Student: How does a binder grip a site that offers mostly exposed backbone, glycines and a few aromatic rings? The target is a PaaI family thioesterase from an Acidobacteriota bacterium.

Target: MPSVPSASPAVSFPDCYVCGAANERGLHVMFSEHPAGGARAEYAARPEHVGWPEVIHGGLLFTLMDEAVAWAVIYAGLHGVTAKAEVRFREPARVGMKLVIRGWLVDPGRRLVRARAEAREGGEDGRVVAEMDAVMAITRG

Starting binder: GRRRRRVVVPAETADGPEIVEVELPDAPDEIIRQLREQLRRAPDPESRRELLIQAAAAAAQPIPDGRVTVTVRRA

Tutor: It has to satisfy backbone hydrogen-bonding groups while covering nonpolar surface. Here a binder strand pairs with the target's strand from Ala83 to Phe89, and a binder helix lies against the target's Trp52, Gly58, Gly59, Phe62 and Phe89. The structures and all effects on binding come from prediction, so they are presumably reasonable guesses, but none is measured.

Student: What does Q61F do? In the binder's helix, Gln61 hydrogen-bonds to the backbone of target Ile56 and Gly58 and rests against Gly58 and Phe89.

Tutor: Predicted binding is weaker. The ring touches target Trp52, Val55, Gly58 and Phe89, but cannot make those hydrogen bonds. Along the strand, binder Arg67 gains a salt bridge to target Glu86, while binder Thr69 loses its hydrogen bond there. Extra packing probably fails to repay leaving backbone groups without a partner.

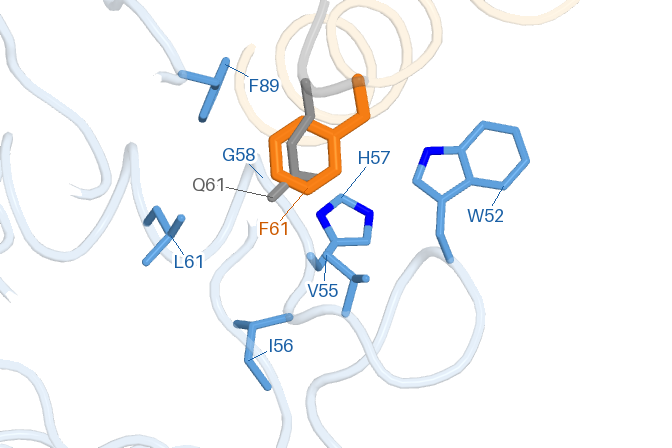
Q61F near target Trp52, Ile56, Gly58 and Phe89, with the old side chain gray, the new one orange and target residues blue. Throughout, dashed lines are the polar contacts of just the one model drawn; some don't hold up in repeat predictions, and the text doesn't count them.

Student: And P62F next door, where the binder's proline leans on target Trp52?

Tutor: Predicted binding hardly changes, so the starting design stays the current lead. Phenylalanine reaches target Val55 as well as Trp52, but binder Ala58 loses its backbone hydrogen bond to Trp52. The two effects may cancel.

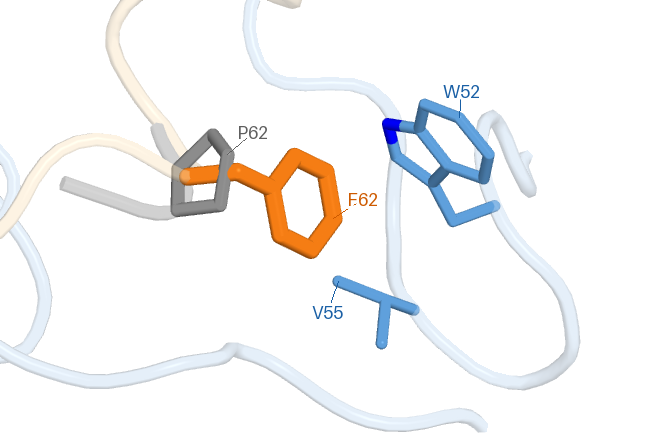
P62F with target Trp52 and Val55.

Student: Binder Asp65, in a loop, forms a salt bridge with target Arg90. What about D65Y?

Tutor: That weakens predicted binding, and the variant's placement is too uncertain to read contacts from. Tyrosine is uncharged, so losing the attraction to arginine is a plausible cause.

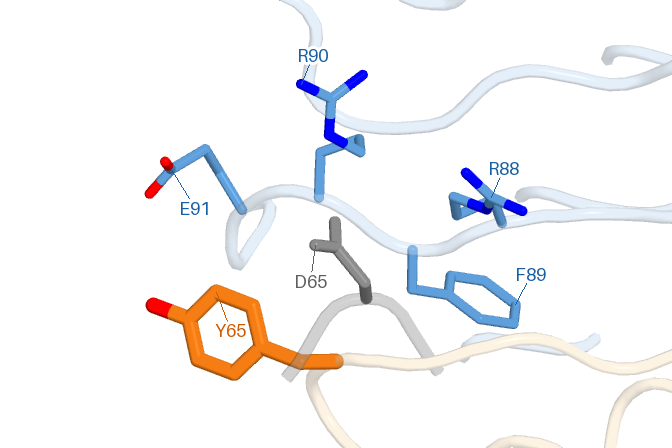
D65Y laid onto the earlier design's pose, near target Arg88, Phe89 and Arg90.

Student: What if the proline against target Trp52 becomes asparagine, P62N?

Tutor: Predicted binding is stronger, and this becomes the current lead. Asparagine still lies against Trp52, so the contacts don't explain the gain. Removing proline may ease the helix backbone, although phenylalanine removes it too without any net benefit.

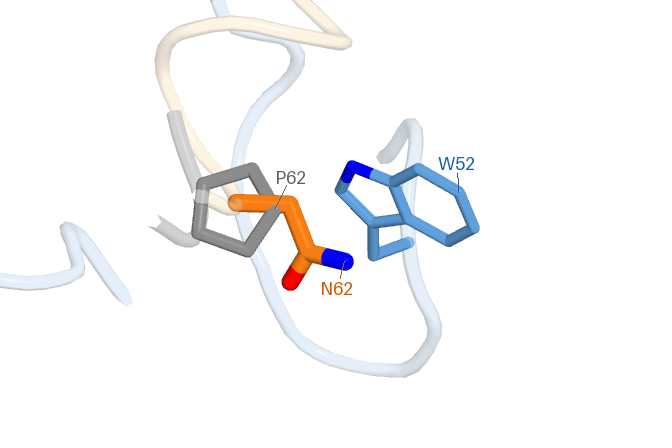
P62N beside target Trp52.

Student: In the binder's strand, Val70 touches target Phe62 and pairs with the backbone of target Ala85. How does V70I fare?

Tutor: It comes out with weaker predicted binding. Isoleucine keeps both interactions, so there is no obvious loss to blame. Perhaps the space beside Phe62 is too snug for another carbon.

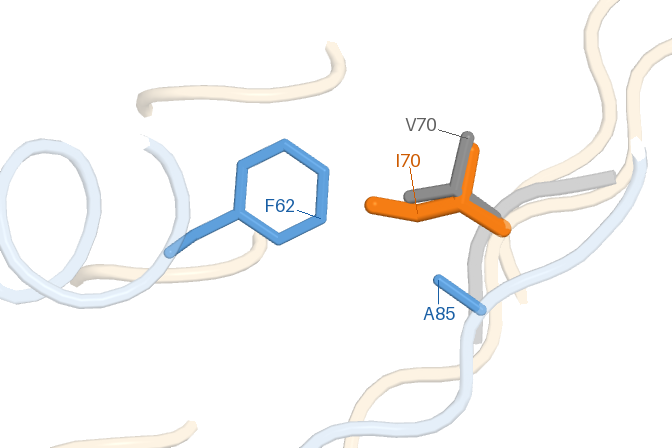
V70I with target Phe62 and Ala85.

Student: Suppose that same V70I comes with R67E, replacing a binder arginine that lies against target Arg88.

Tutor: Predicted binding is far weaker, and no reliable arrangement emerges. V70I alone costs less, which suggests that R67E adds harm. Glutamate might seem a natural partner for Arg88, but target Glu86 is also on that face of the strand and could repel it.

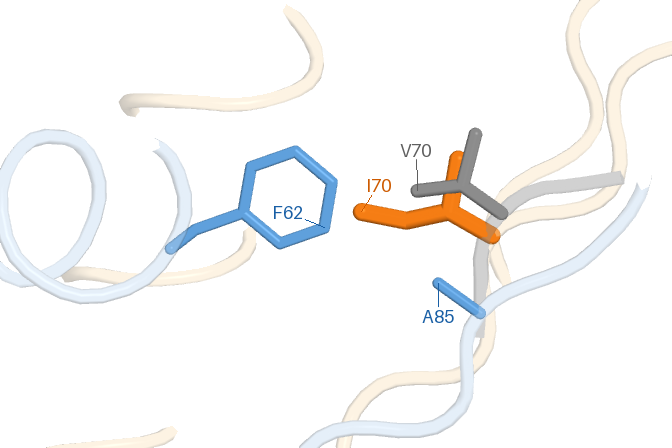
V70I, one of the paired mutations, with target Phe62 and Ala85.

Student: Gln54 in the binder's helix only grazes target His57 and Gly59. What happens with Q54F?

Tutor: The prediction is for stronger binding, so Phe54 joins Asn62 in the current lead. The ring settles against target His57, Gly59 and Leu60. Glycine leaves the backbone exposed, and a flat ring probably covers this patch better than a flexible polar chain.

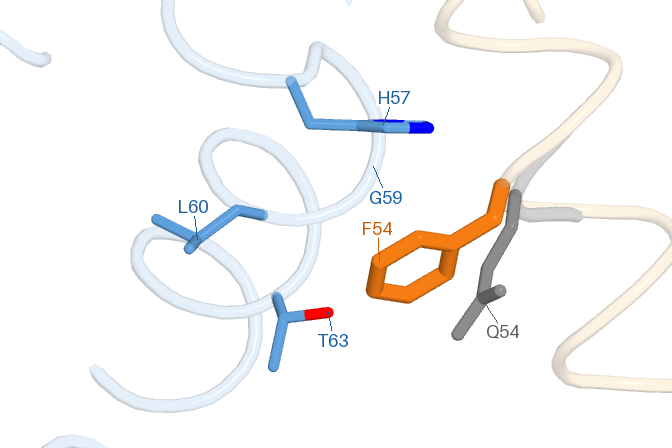
Q54F among target His57, Gly59, Leu60 and Thr63.

Student: How about A60S with R67H? Binder Ala60 touches target Phe89, and binder Arg67 sits against the like-charged target Arg88.

Tutor: Together they make predicted binding much weaker. Serine still touches Phe89, and histidine packs and hydrogen-bonds with target Glu86 and Arg88. Binder Val68 gains contact with target Phe62, but binder Thr69 loses its hydrogen bond to Glu86. That loss, or a hydroxyl against a nonpolar ring, might matter, though neither mutation can be singled out.

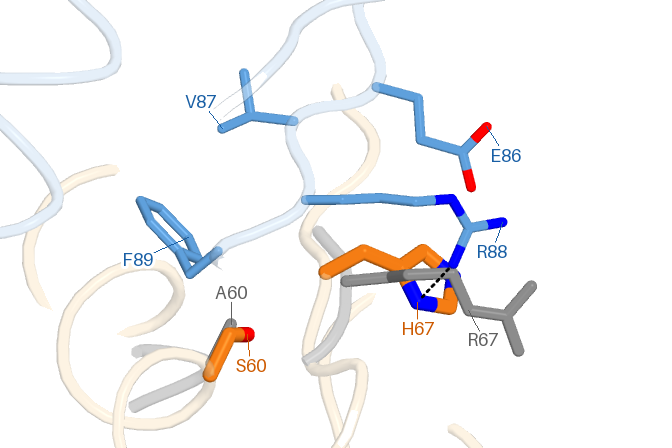
R67H and A60S with target Glu86, Arg88 and Phe89.

Student: And Q61R with R67E? The glutamine bonds to the backbone of target Ile56 and Gly58 and touches Phe89, while the arginine adjoins target Arg88.

Tutor: Here predicted binding is far weaker, with no trustworthy pose. Arginine is longer than glutamine and cannot accept a hydrogen bond with its side chain, so it may suit that backbone poorly. But R67E appears in another heavy loss, so the blame cannot be assigned.

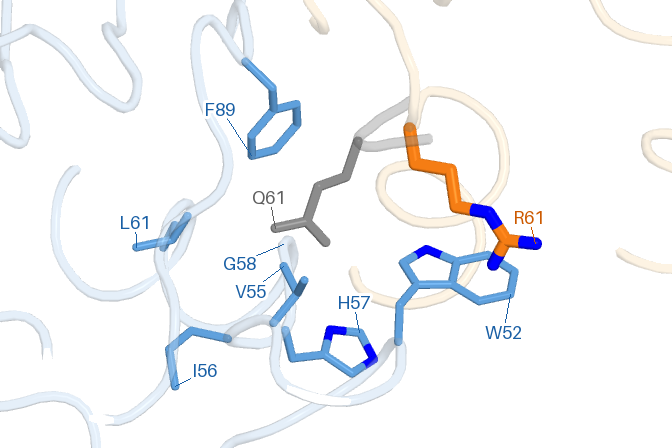
Q61R laid onto the earlier design's pose, near target Trp52, Ile56, Gly58 and Phe89.

Student: What about shortening that glutamine with Q61N, alongside A57V? Binder Ala57 rests on target Gly58 and Phe89.

Tutor: The pair is predicted to bind much more weakly. Asparagine keeps the hydrogen bond to target Ile56 but loses the one to Gly58, and valine adds contact with target Phe62. Binder Asp65 gains a backbone bond to target Phe89, while binder Ala58 loses its own to target Trp52. Short reach, crowding or both could be responsible.

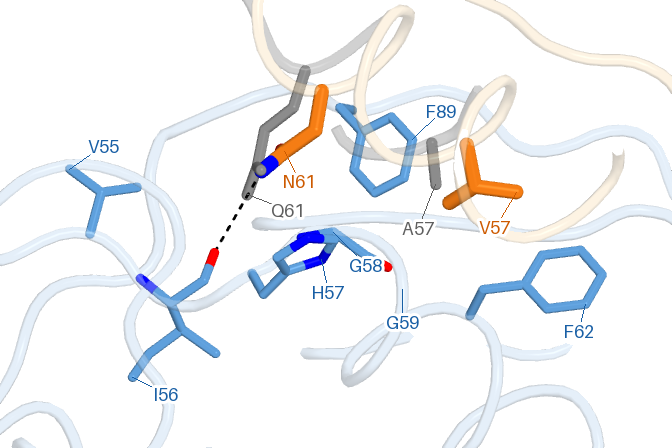
Q61N and A57V with target Ile56, Gly58, Phe62 and Phe89.

Student: Take F54L with V68L. Binder Phe54 covers target His57, Gly59 and Leu60, and binder Val68 pairs with the backbone of target Val87.

Tutor: Weaker binding is predicted. Leu68 keeps the pairing, but Leu54 no longer reaches target Leu60. Binder Ala57 also loses contact with target Phe89, and binder Thr69 its hydrogen bond to target Glu86. Reduced coverage may contribute, though the two effects aren't separated.

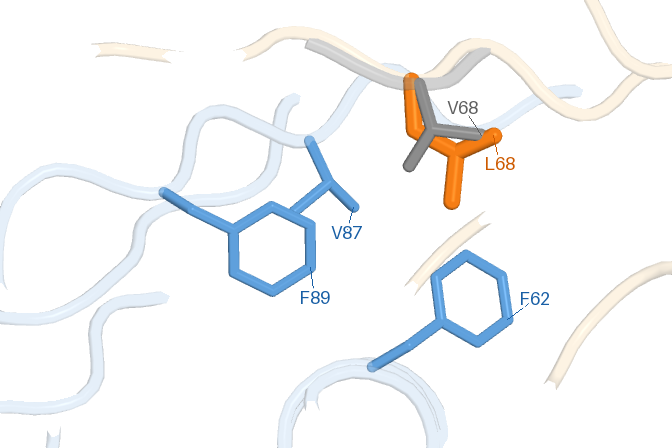
V68L with target Phe62, Val87 and Phe89.

Student: What if that phenylalanine becomes histidine, F54H, together with I53A, where the binder's isoleucine touches target Phe62?

Tutor: Predicted binding becomes far weaker, and the binder cannot be placed with confidence. Both mutations reduce nonpolar surface on the helix, which is a likely cause, but their shares are unknown.

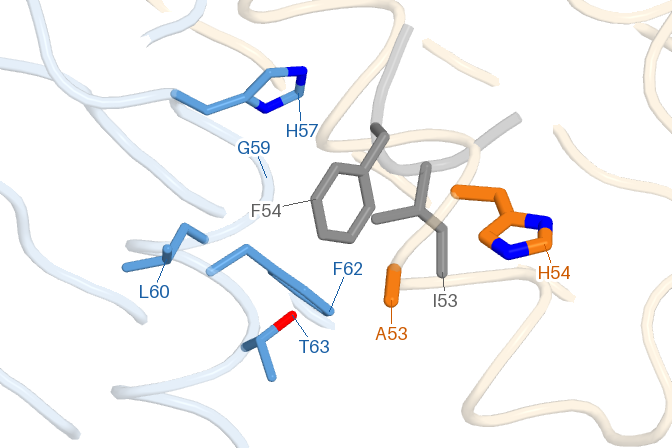
F54H and I53A with target His57, Gly59, Leu60 and Phe62.

Student: Binder Ala57 offers just a methyl group to target Gly58 and Phe89. What does A57G do?

Tutor: It leaves predicted binding weaker. Glycine only brushes target Gly58, Gly59 and Phe89. The methyl probably fills a small hollow, and alanine also supports a helix better than glycine does.

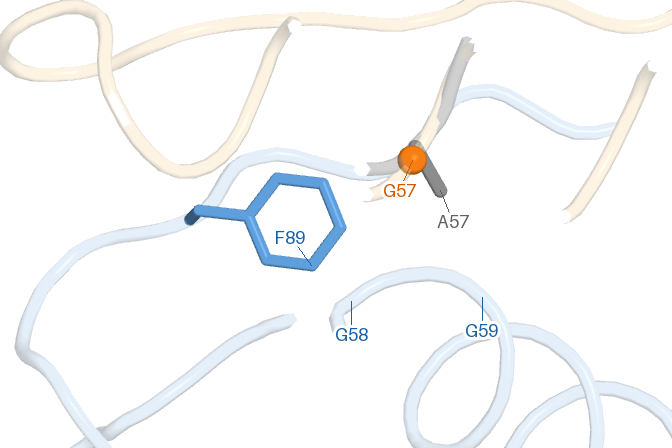
A57G with target Gly58, Gly59 and Phe89.

Student: And A57V by itself, on that same patch?

Tutor: Predicted binding is much weaker. Valine touches target Gly58, Gly59, Phe62 and Phe89, yet binder Ala58 loses its backbone hydrogen bond to target Trp52. The branched side chain may wedge the helix away, so more contact need not mean a better fit. This mutation could account for the earlier loss with Q61N.

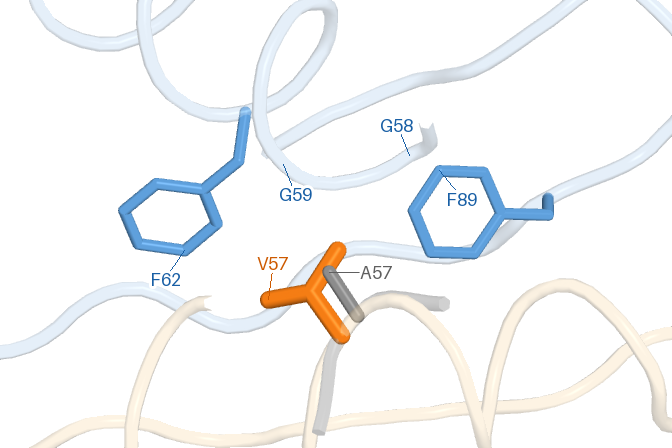
A57V with target Gly58, Gly59, Phe62 and Phe89.

Student: What about V70W, at the binder valine that meets target Phe62 and pairs with Ala85?

Tutor: That gives far weaker predicted binding. Tryptophan retains both interactions. Binder Arg67 gains a salt bridge to target Glu86, while binder Thr69 stops packing against it. With isoleucine costly and tryptophan more so, limited room is a reasonable inference.

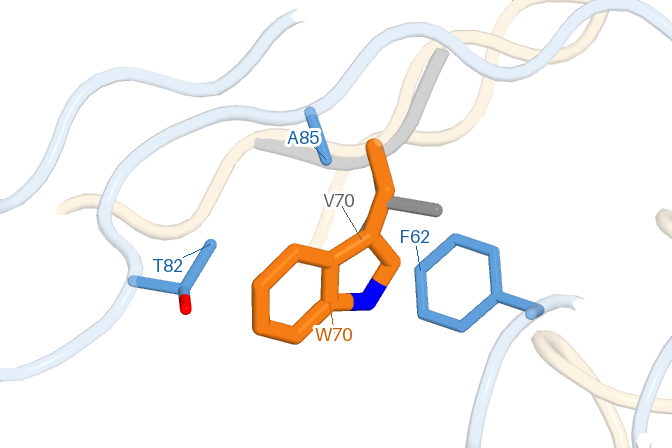
V70W with target Phe62, Thr82 and Ala85.

Student: How do A58H and N62L fare together? Binder Ala58 makes a backbone hydrogen bond to target Trp52, and binder Asn62 lies against that same residue.

Tutor: Predicted binding is stronger, and both enter the current lead. Histidine keeps the backbone bond, adds a side-chain hydrogen bond to Trp52, and nestles against target Gly51, Trp52 and His57. Leu62 touches Trp52, as binder Gln61 now does too. Surrounding the tryptophan with polar and nonpolar partners probably helps, but the credit belongs to the pair.

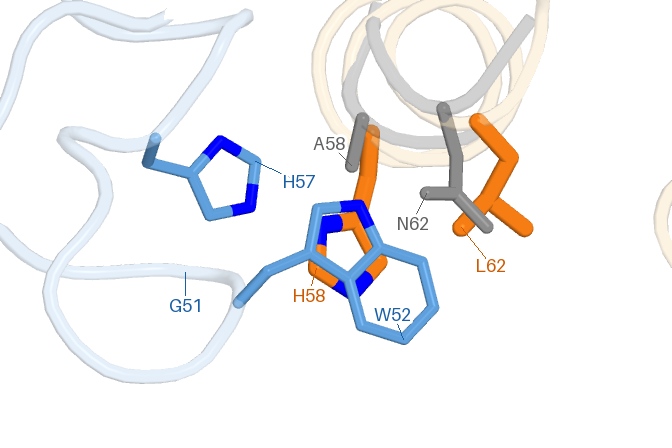
A58H and N62L with target Gly51, Trp52 and His57.

Student: Then T69Y with V72Y? Binder Thr69 touches target Lys84 and Glu86 and hydrogen-bonds to the latter, while binder Val72 pairs with the backbone of target Ala83.

Tutor: The variant has weaker predicted binding. Tyr69 keeps its interactions with Glu86 but leaves Lys84, which binder Thr71 now touches. Tyr72 keeps the pairing and adds packing on target Thr82 and Ala83. These contacts offer no clear explanation.

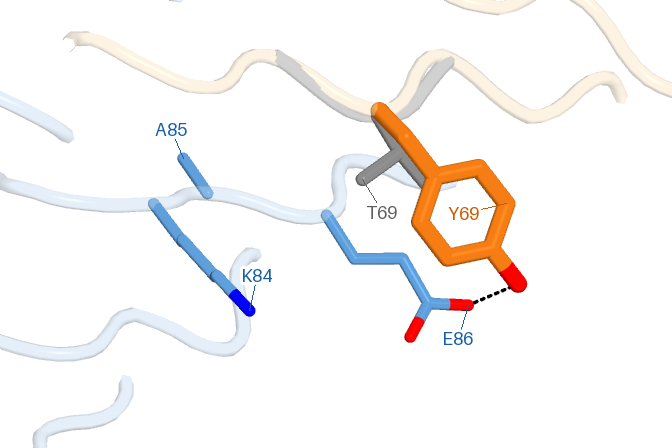
T69Y with target Lys84, Ala85 and Glu86.

Student: And V68A, where the binder's valine pairs with the backbone of target Val87?

Tutor: Predicted binding is weaker, although the pairing survives. Valine favors a strand more than alanine does, so its side chain may help hold the binder in shape.

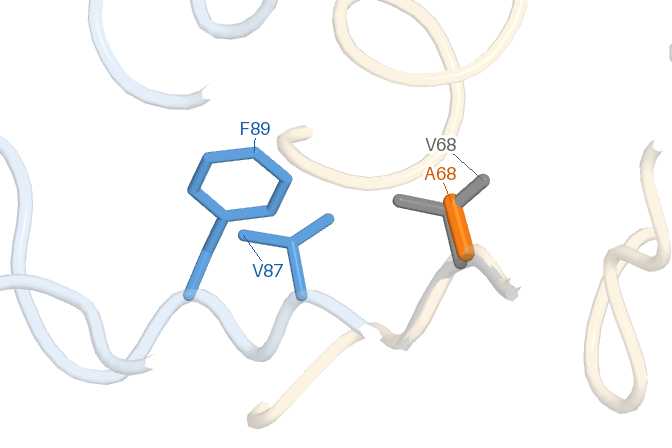
V68A with target Val87 and Phe89.

Student: Which design is best overall?

Tutor: The one carrying Q54F, A58H and P62L, the last reached by way of asparagine. Its predicted binding is far stronger than the starting design's, and its interface is modelled with confidence.

Final binder: GRRRRRVVVPAETADGPEIVEVELPDAPDEIIRQLREQLRRAPDPESRRELLIFAAAHAAQLIPDGRVTVTVRRA

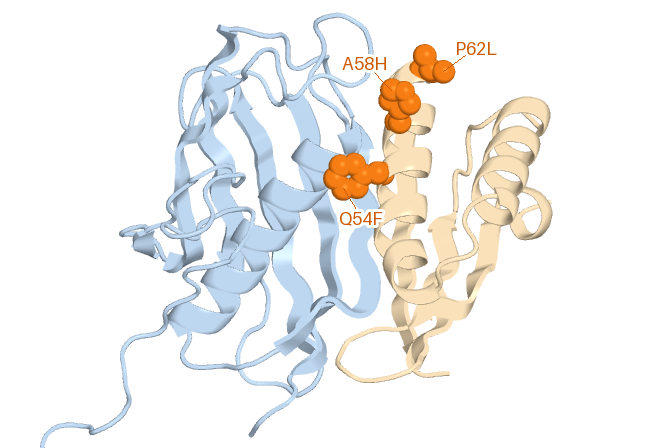
The whole final complex, with the target pale blue, the binder pale orange and side chains that differ from the start as orange spheres.

Student: So what does this target want from a binder?

Tutor: The predictions favor a paired strand beside a closely fitted helix. Along the strand, binder Gly66, Val68, Val70 and Val72 bond to the backbone of target Phe89, Val87, Ala85 and Ala83. Valine is preferred at 68 and 70, with Thr69 meeting target Glu86. In the loop, acidic Asp65 pairs with target Arg88 and Arg90.

On the binder's helix, they favor an aromatic ring at 54 over target His57, Gly59 and Leu60, alanine at 57 against target Gly58, and glutamine at 61 to satisfy target backbone. His58 and Leu62 are favored together around target Trp52. Binder Ile53 and Ala60 supply nonpolar contact with target Phe62 and Phe89, though neither is changed on its own.

The predictions argue against extra bulk at binder positions 57 and 70, trimming 57 or 68, and trading the polar groups at 61 and 65 for rings. Replacing Arg67 also looks risky despite its like-charged neighbor, although that evidence comes only from paired mutations.